# Variants of a minibinder against a bacterial ACB domain-containing protein

The target was a bacterial ACB domain-containing protein, or possibly one domain of it: MTDINAQFVQAQEDAKQLPERPGNLTLLRLYALYKQAIDGDVHGDKPGFTDIVGKYKYDAWAALKGTAPDAAKQQYVELIEALKSGTAA

Starting binder: SREIAREFQKYVSVYIYINIYLDMDDGEVSEEFKKLYKRAKELFKEHMIALAKGDEKRQRKLLRQLHIVMKKLSKLFEIHLEESIEKKRNQ

A model of the two together, with the target as the first chain:
């Protein structure tokens, strides 16, 4: 019935209007799911030690290696829905 | 020191949020925002170098600069968020 791609686009918009700011670990997970959905498995050079945000983002994305893009979209949608309902941090 | 680490992590947390939000948002940010964002990135880099050298005096100096930059950046980010909400509501 519902197109996962349409759900994924809507979830990205909902992420901008969450009732509470998610914790940084949850934000990194949302980022990682987005990257896996759009760009697939982790690639590119690992960030240097002085790029601390880049390191966190790369490591979070790398943890999802092997997740199919549509599965990543589904997990992103589910995480956003949980955040909207207050059942996830 | 523990105090230095706590204050630095506070600024890192704010910067992580802004960084991730901007990766997912197609909206344009102001030139002033871009300038401050770039400055913050350089200050984080300098802080990591000072940390690796054990230079706490340098770390404290950089934290004072980060305080100023991050205060301004946070204010501009709040404005950006308000404008993004208005844009979505009007669509």
């Amino acid at each position: 019935m519902t197109d996962i791609n349409a759900q994924f686009v809507q979830a990205q918009e909902d992420a901008k209007q969450l009732p509470e700011r998610p914790g940084n670990l949850t934000l990194l997970r949302l980022y990682a799911l987005y990257k896996q959905a759009i760009d697939g498995d982790v690639h590119g050079d690992k960030p240097g030690f002085t790029d601390i945000v880049g390191k966190y983002k790369y490591d979070a994305w790398a943890a999802l290696k092997g997740t199919a893009p549509d599965a990543a979209k589904q997990q992103y949608v589910e995480l956003i829905e949980a955040l909207k309902s207050g059942t996830a941090a | 020191s523990r105090e230095i680490a706590r204050e630095f992590q506070k600024y890192v947390s704010v910067y992580i949020y802004i960084n991730i939000y901007l990766d997912m948002d197609d909206g344009e940010v102001s030139e002033e925002f871009k300038k401050l964002y770039k400055r913050a990135k350089e200050l984080f880099k300098e802080h990591m170098i000072a940390l690796a050298k054990g230079d706490e005096k340098r770390q404290r100096k950089l934290l004072r600069q980060l305080h100023i930059v991050m205060k301004k950046l946070s204010k501009l980010f709040e404005i950006h968020l308000e404008e993004s909400i208005e844009k979505k509501r009007n669509q």

All structures and changes in binding described here were computed predictions, not laboratory measurements.

## 1. N19->Q

The first mutant lengthened binder N19, a helix 1 residue that lay against target V53 and hydrogen-bonded to target K57. The modelled interface deteriorated, so the starting design remained the incumbent. Glutamine kept the hydrogen bond and rested on K57 but lost V53, suggesting that its extra methylene fitted poorly.

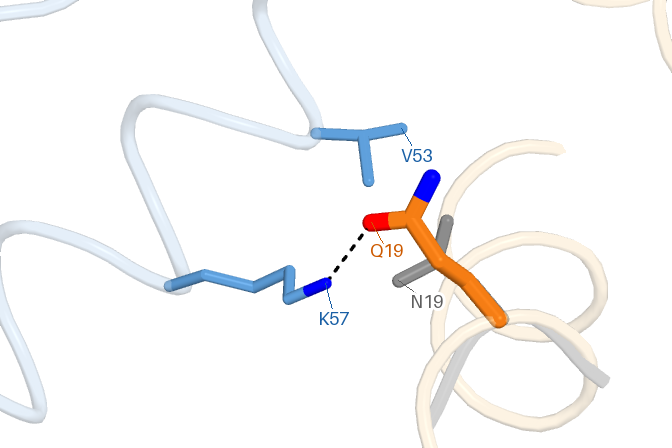
N19->Q near target V53 and K57, with the old side chain in gray, the new one in orange and target residues in blue. Dashes in these pictures mark polar contacts in a single prediction; the text follows the consensus of the predictions, so the two can differ.

## 2. Y21->P

Proline replaced binder Y21, which only grazed target K16 from helix 1. The edit was predicted to destabilize the complex severely and was dropped. No reliable binding pose emerged. Proline lacks a backbone amide hydrogen and probably disrupted the main contact helix.

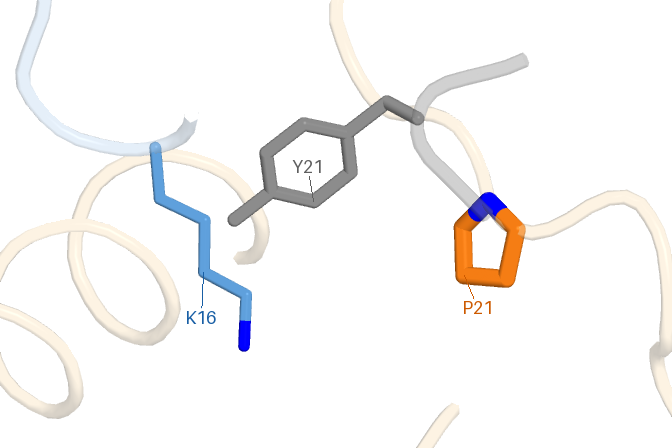
Y21->P laid onto the incumbent's pose, beside target K16.

## 3. I20->N + D23->P

In binder helix 1, I20 had contacted target L27 and L28, while D23 formed a salt bridge with target K57. Replacing both was predicted to be very harmful, and the incumbent stayed. The mutant could not be placed with confidence. Lost hydrophobic packing, the missing charge and helix distortion were all plausible causes, which this pair could not separate.

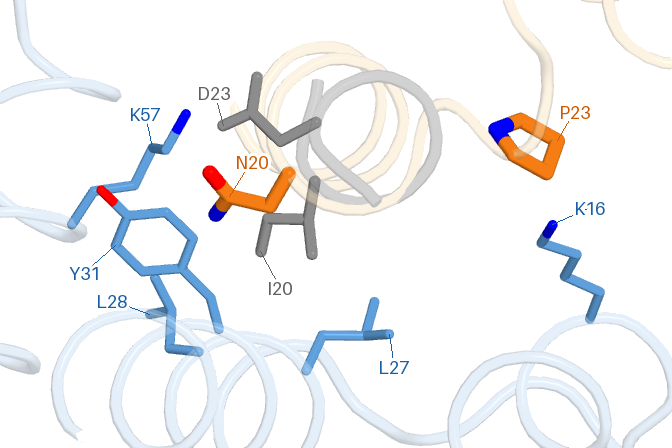
I20->N + D23->P superimposed on the incumbent's pose, with target K16, L27, L28, Y31 and K57.

## 4. I16->L

Binder I16, set against target N24, V53 and Y56 in helix 1, became its isomer leucine. The modelled interface improved greatly, and this mutant became the incumbent.

Leucine kept N24 and V53 and exchanged Y56 for target L28. Binder I20, D23 and M24 gained packing against target K57, Y31 and Y34, respectively. Meanwhile, binder F8 and V12 left target I52, and binder S13 lost its backbone hydrogen bond to N24. Moving the side-chain branch outward may have let the C-terminal end of helix 1 settle closer to the target.

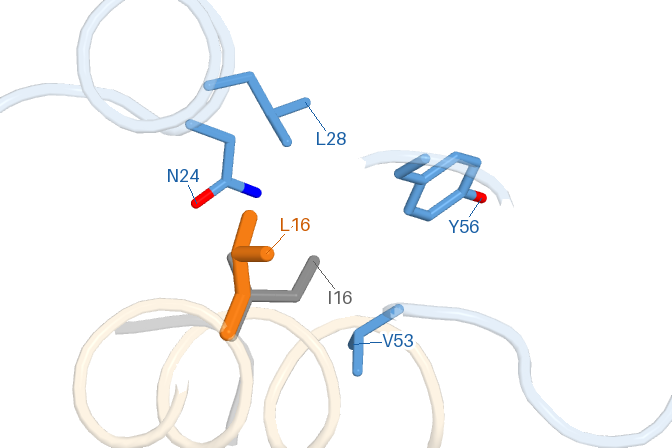
I16->L among target N24, L28, V53 and Y56.

## 5. I20->R

Arginine was substituted for binder I20, which now touched target L27, L28, Y31 and K57. Strong destabilization of the complex was predicted, and isoleucine was retained. The binding pose was uncertain. A long cationic side chain probably suited neither the largely hydrophobic patch nor the nearby lysine.

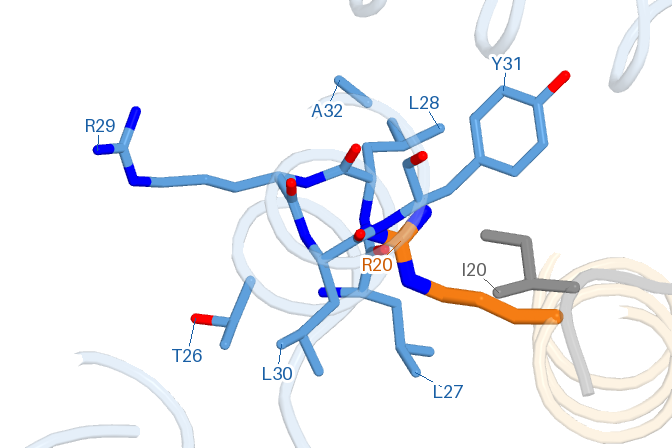
I20->R laid onto the incumbent's pose, with target residues T26 through A32.

## 6. Y17->T + K45->R

This mutant altered binder Y17, which leaned on target R21 and L27 from helix 1, and binder K45, which met target T50 from helix 2. The pair was predicted to be harmless but offered no advantage, so it was not carried forward.

Both replacements kept those partners, and threonine added a hydrogen bond to target N24. Among other shifts, binder Y21 moved from target K16 to A15, and binder I20 lost target K57. Gains and losses may have cancelled.

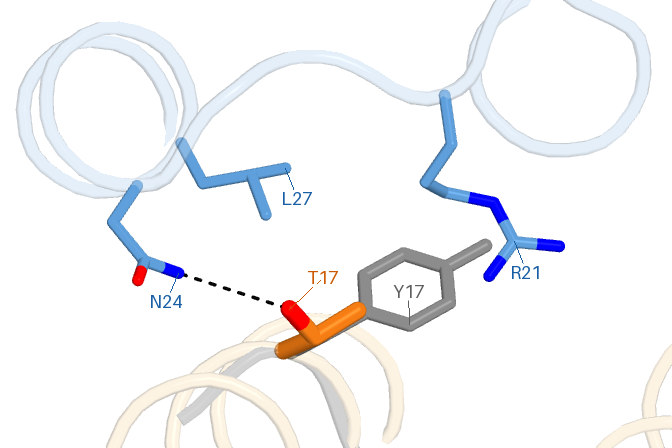
Y17->T beside target R21, N24 and L27.

## 7. M48->V

Binder M48 in helix 2, which spanned the target's F49, T50 and I52, was shortened to valine. The modelled interface deteriorated, leaving the incumbent in place. Valine reached the same three residues, but binder V12, Y15 and F44 also gathered on target I52, while binder N19 and I20 lost packing against target K57 and binder M24 left target Y76. The shorter side chain may have tilted the binder toward one end of the site.

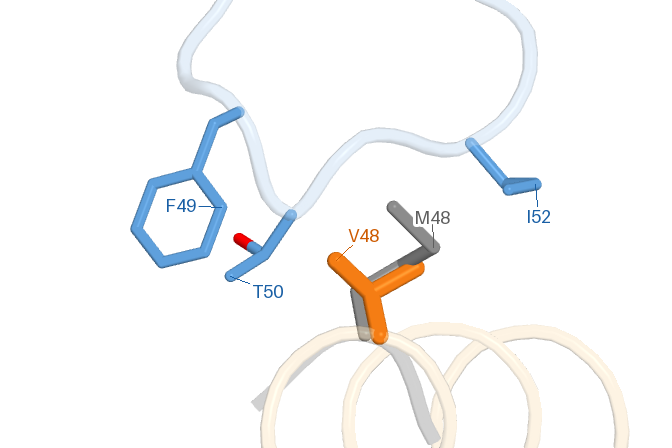
M48->V against target F49, T50 and I52.

## 8. N19->F

Phenylalanine took the place of binder N19, which both touched and hydrogen-bonded to target K57 in the incumbent. This was predicted to be highly harmful and was discarded. There was no trustworthy pose to inspect, but the ring could not supply that hydrogen bond and was probably too bulky.

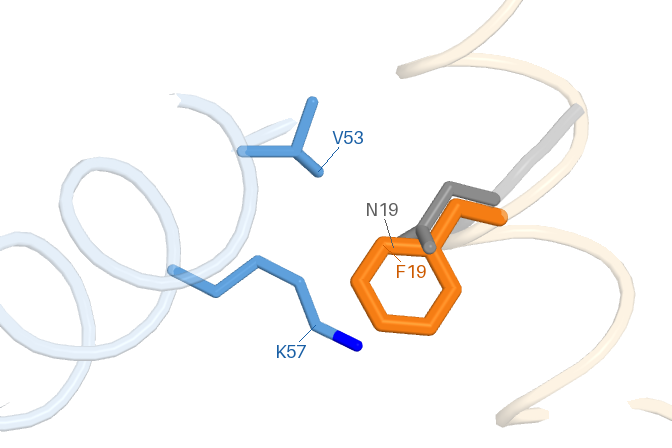
N19->F near target V53 and K57.

## 9. I20->F

Binder I20, nestled among target L27, L28, Y31 and K57, was enlarged to phenylalanine. The modelled interface deteriorated sharply, and the incumbent stood. The ring kept L27 and Y31 but traded L28 and K57 for target A15 and L30, and binder D23 lost its contact with Y31. Hydrophobicity alone seemed insufficient here, with the patch apparently preferring isoleucine's size and shape.

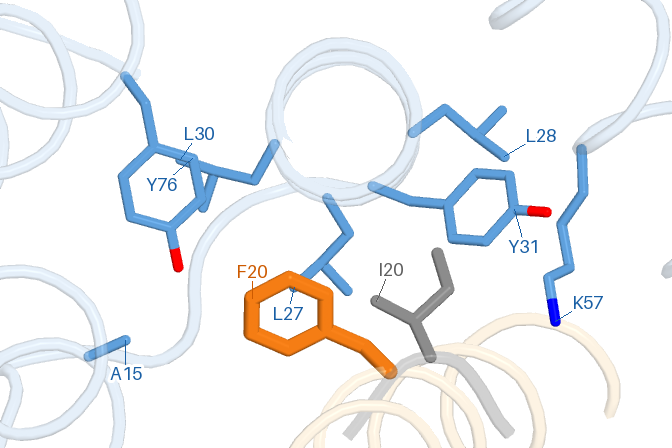
I20->F surrounded by target A15, L27, L28, L30, Y31, K57 and Y76.

## 10. N19->Y

Binder N19, the hydrogen-bond partner of target K57, next became tyrosine. The edit was predicted to destabilize the complex greatly and was not kept. No dependable pose was obtained. Adding a hydroxyl did not rescue the aromatic ring, which, together with the glutamine result, pointed to a size limit.

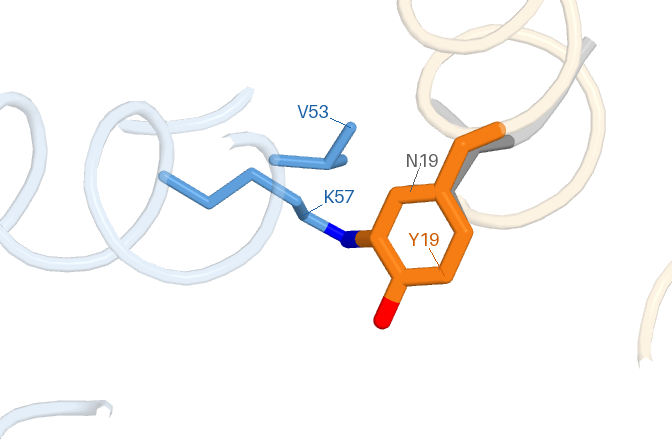
N19->Y next to target V53 and K57.

## 11. A52->I

Isoleucine replaced binder A52, a helix 2 residue in only faint contact with target F49. The prediction was that this edit was harmful, so alanine stayed. The new side chain packed against F49, binder V12, Y15 and F44 met target I52, and binder I20 lost target K57. The resemblance to M48->V suggested that added bulk had shifted the binder's seating unfavorably.

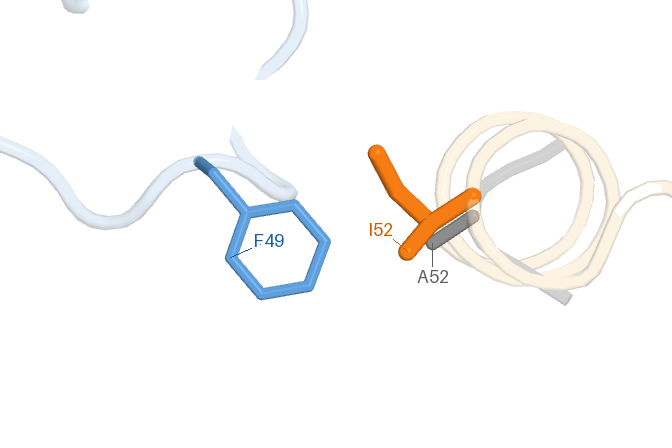
A52->I beside target F49.

## 12. N19->S + F44->L

Two binder residues were made smaller: N19, which packed against and hydrogen-bonded to target K57, and F44 in helix 2, which brushed target T50. Together the edits were predicted to stabilize the complex, and both entered the incumbent.

Serine preserved the hydrogen bond, while L44 remained marginal at T50. Binder L16 exchanged target V53 for K57, binder I20 lost K57, and binder V12 reached target Y56. A small polar residue at 19 fitted the apparent size limit, although neither edit could be credited alone.

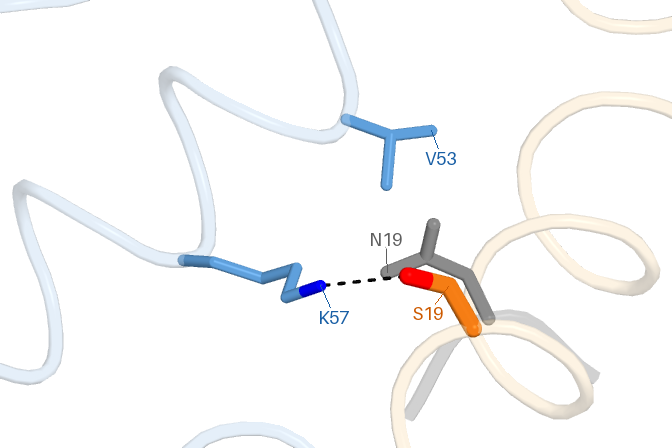
N19->S with target V53 and K57.

## 13. L16->Q

Binder L16, now in contact with target N24, L28 and K57, was changed to glutamine. The modelled interface deteriorated, and leucine was retained. Glutamine hydrogen-bonded to the backbone of N24 and touched target L28 and V53, but binder V12 lost target Y56 and binder I85 lost target Q17. The new bond probably did not repay the cost of placing an amide among nonpolar side chains.

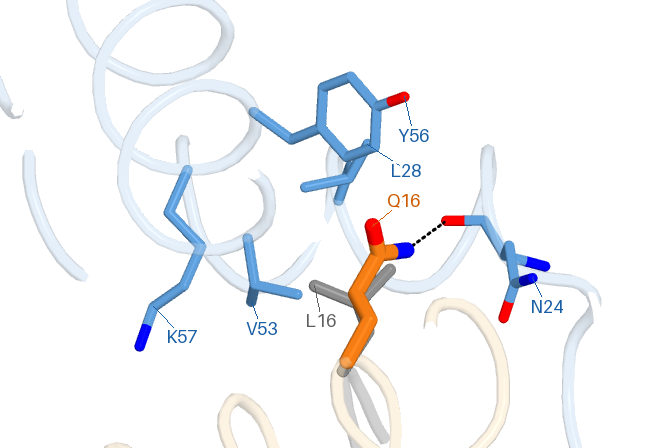
L16->Q among target N24, L28, V53, Y56 and K57.

## 14. A52->S

Serine added a hydroxyl to binder A52, which by now rested on target F49. The modelled interface was essentially unchanged, and the incumbent was kept. Serine held the same contact and no others changed, suggesting that a small residue sufficed even when polar.

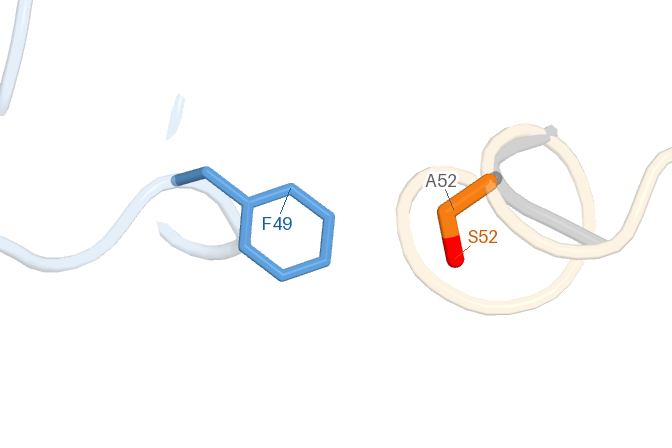
A52->S next to target F49.

## 15. V12->Y + M24->Y

Tyrosines replaced two residues of binder helix 1: V12, which touched target I52 and Y56, and M24, which touched target Y34 and Y76. The combination was predicted to be very harmful and was set aside.

Both rings kept the earlier partners, and Y12 added target V53, while binder A52 lost target F49. These modest changes did not explain so large a decline. Crowding by either ring was possible.

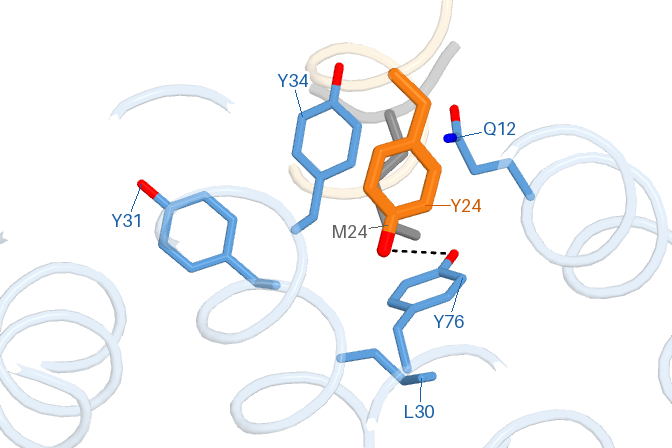
M24->Y among target Q12, L30, Y31, Y34 and Y76.

## 16. G27->I

Binder G27, a loop residue with no persistent target contact, became isoleucine. The edit was predicted to be helpful and joined the incumbent.

Isoleucine made no lasting contact either. Binder S13 gained a backbone hydrogen bond to target R21, binder Y21 left target K16 to pack against target A15 and bond to its backbone, and binder D25 lost its salt bridge with K16. Replacing flexible glycine may have constrained the loop, but the contacts gave no direct explanation.

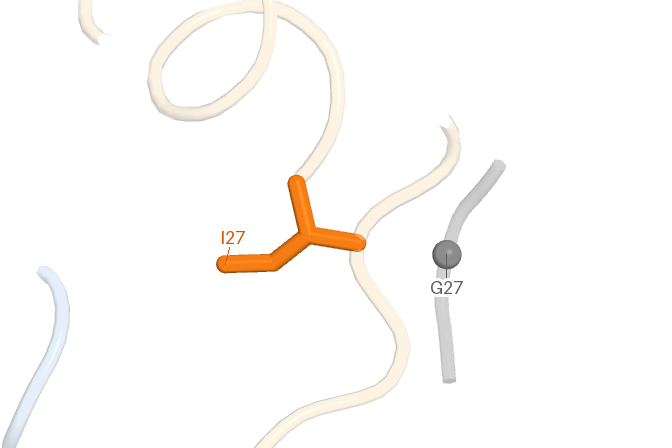
G27->I, with no target residue close enough to be drawn.

## The final design and what the target favored

The best design carried I16->L + N19->S + G27->I + F44->L, and its confidently modelled interface was greatly improved over the start: SREIAREFQKYVSVYLYISIYLDMDDIEVSEEFKKLYKRAKELLKEHMIALAKGDEKRQRKLLRQLHIVMKKLSKLFEIHLEESIEKKRNQ

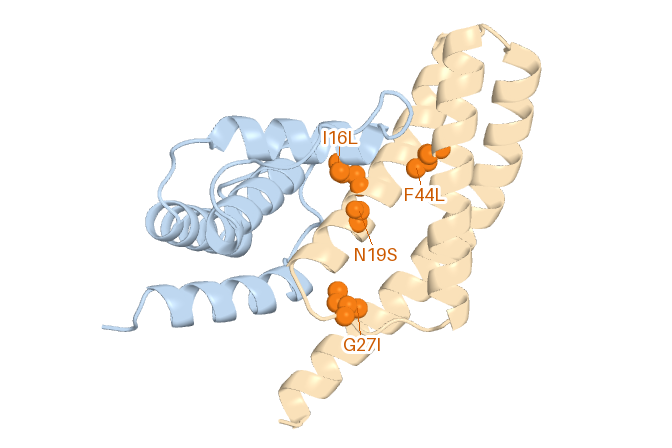
The final complex, with the target in pale blue, the binder in pale orange and side chains that differ from the start as orange spheres.

Binder helix 1 carried the core of the interface. The predictions favored leucine at 16 and isoleucine at 20 against the target's L27, L28 and Y31 patch, and a small hydrogen-bonding residue at 19 facing target K57, which also paired with binder D23. Binder V12 and M24 extended the nonpolar packing at either end.

On binder helix 2, the predictions favored methionine over valine at 48 and a small residue at 52, facing the target loop around F49. Helix 3 added contacts with target E13, K16 and Q17 but was not varied. In the binder's loop, isoleucine at 27 was preferred to glycine, apparently indirectly.

The predictions argued against proline in helix 1, glutamine at 16, side chains larger than asparagine at 19, arginine or phenylalanine at 20, isoleucine at 52, and paired tyrosines at 12 and 24.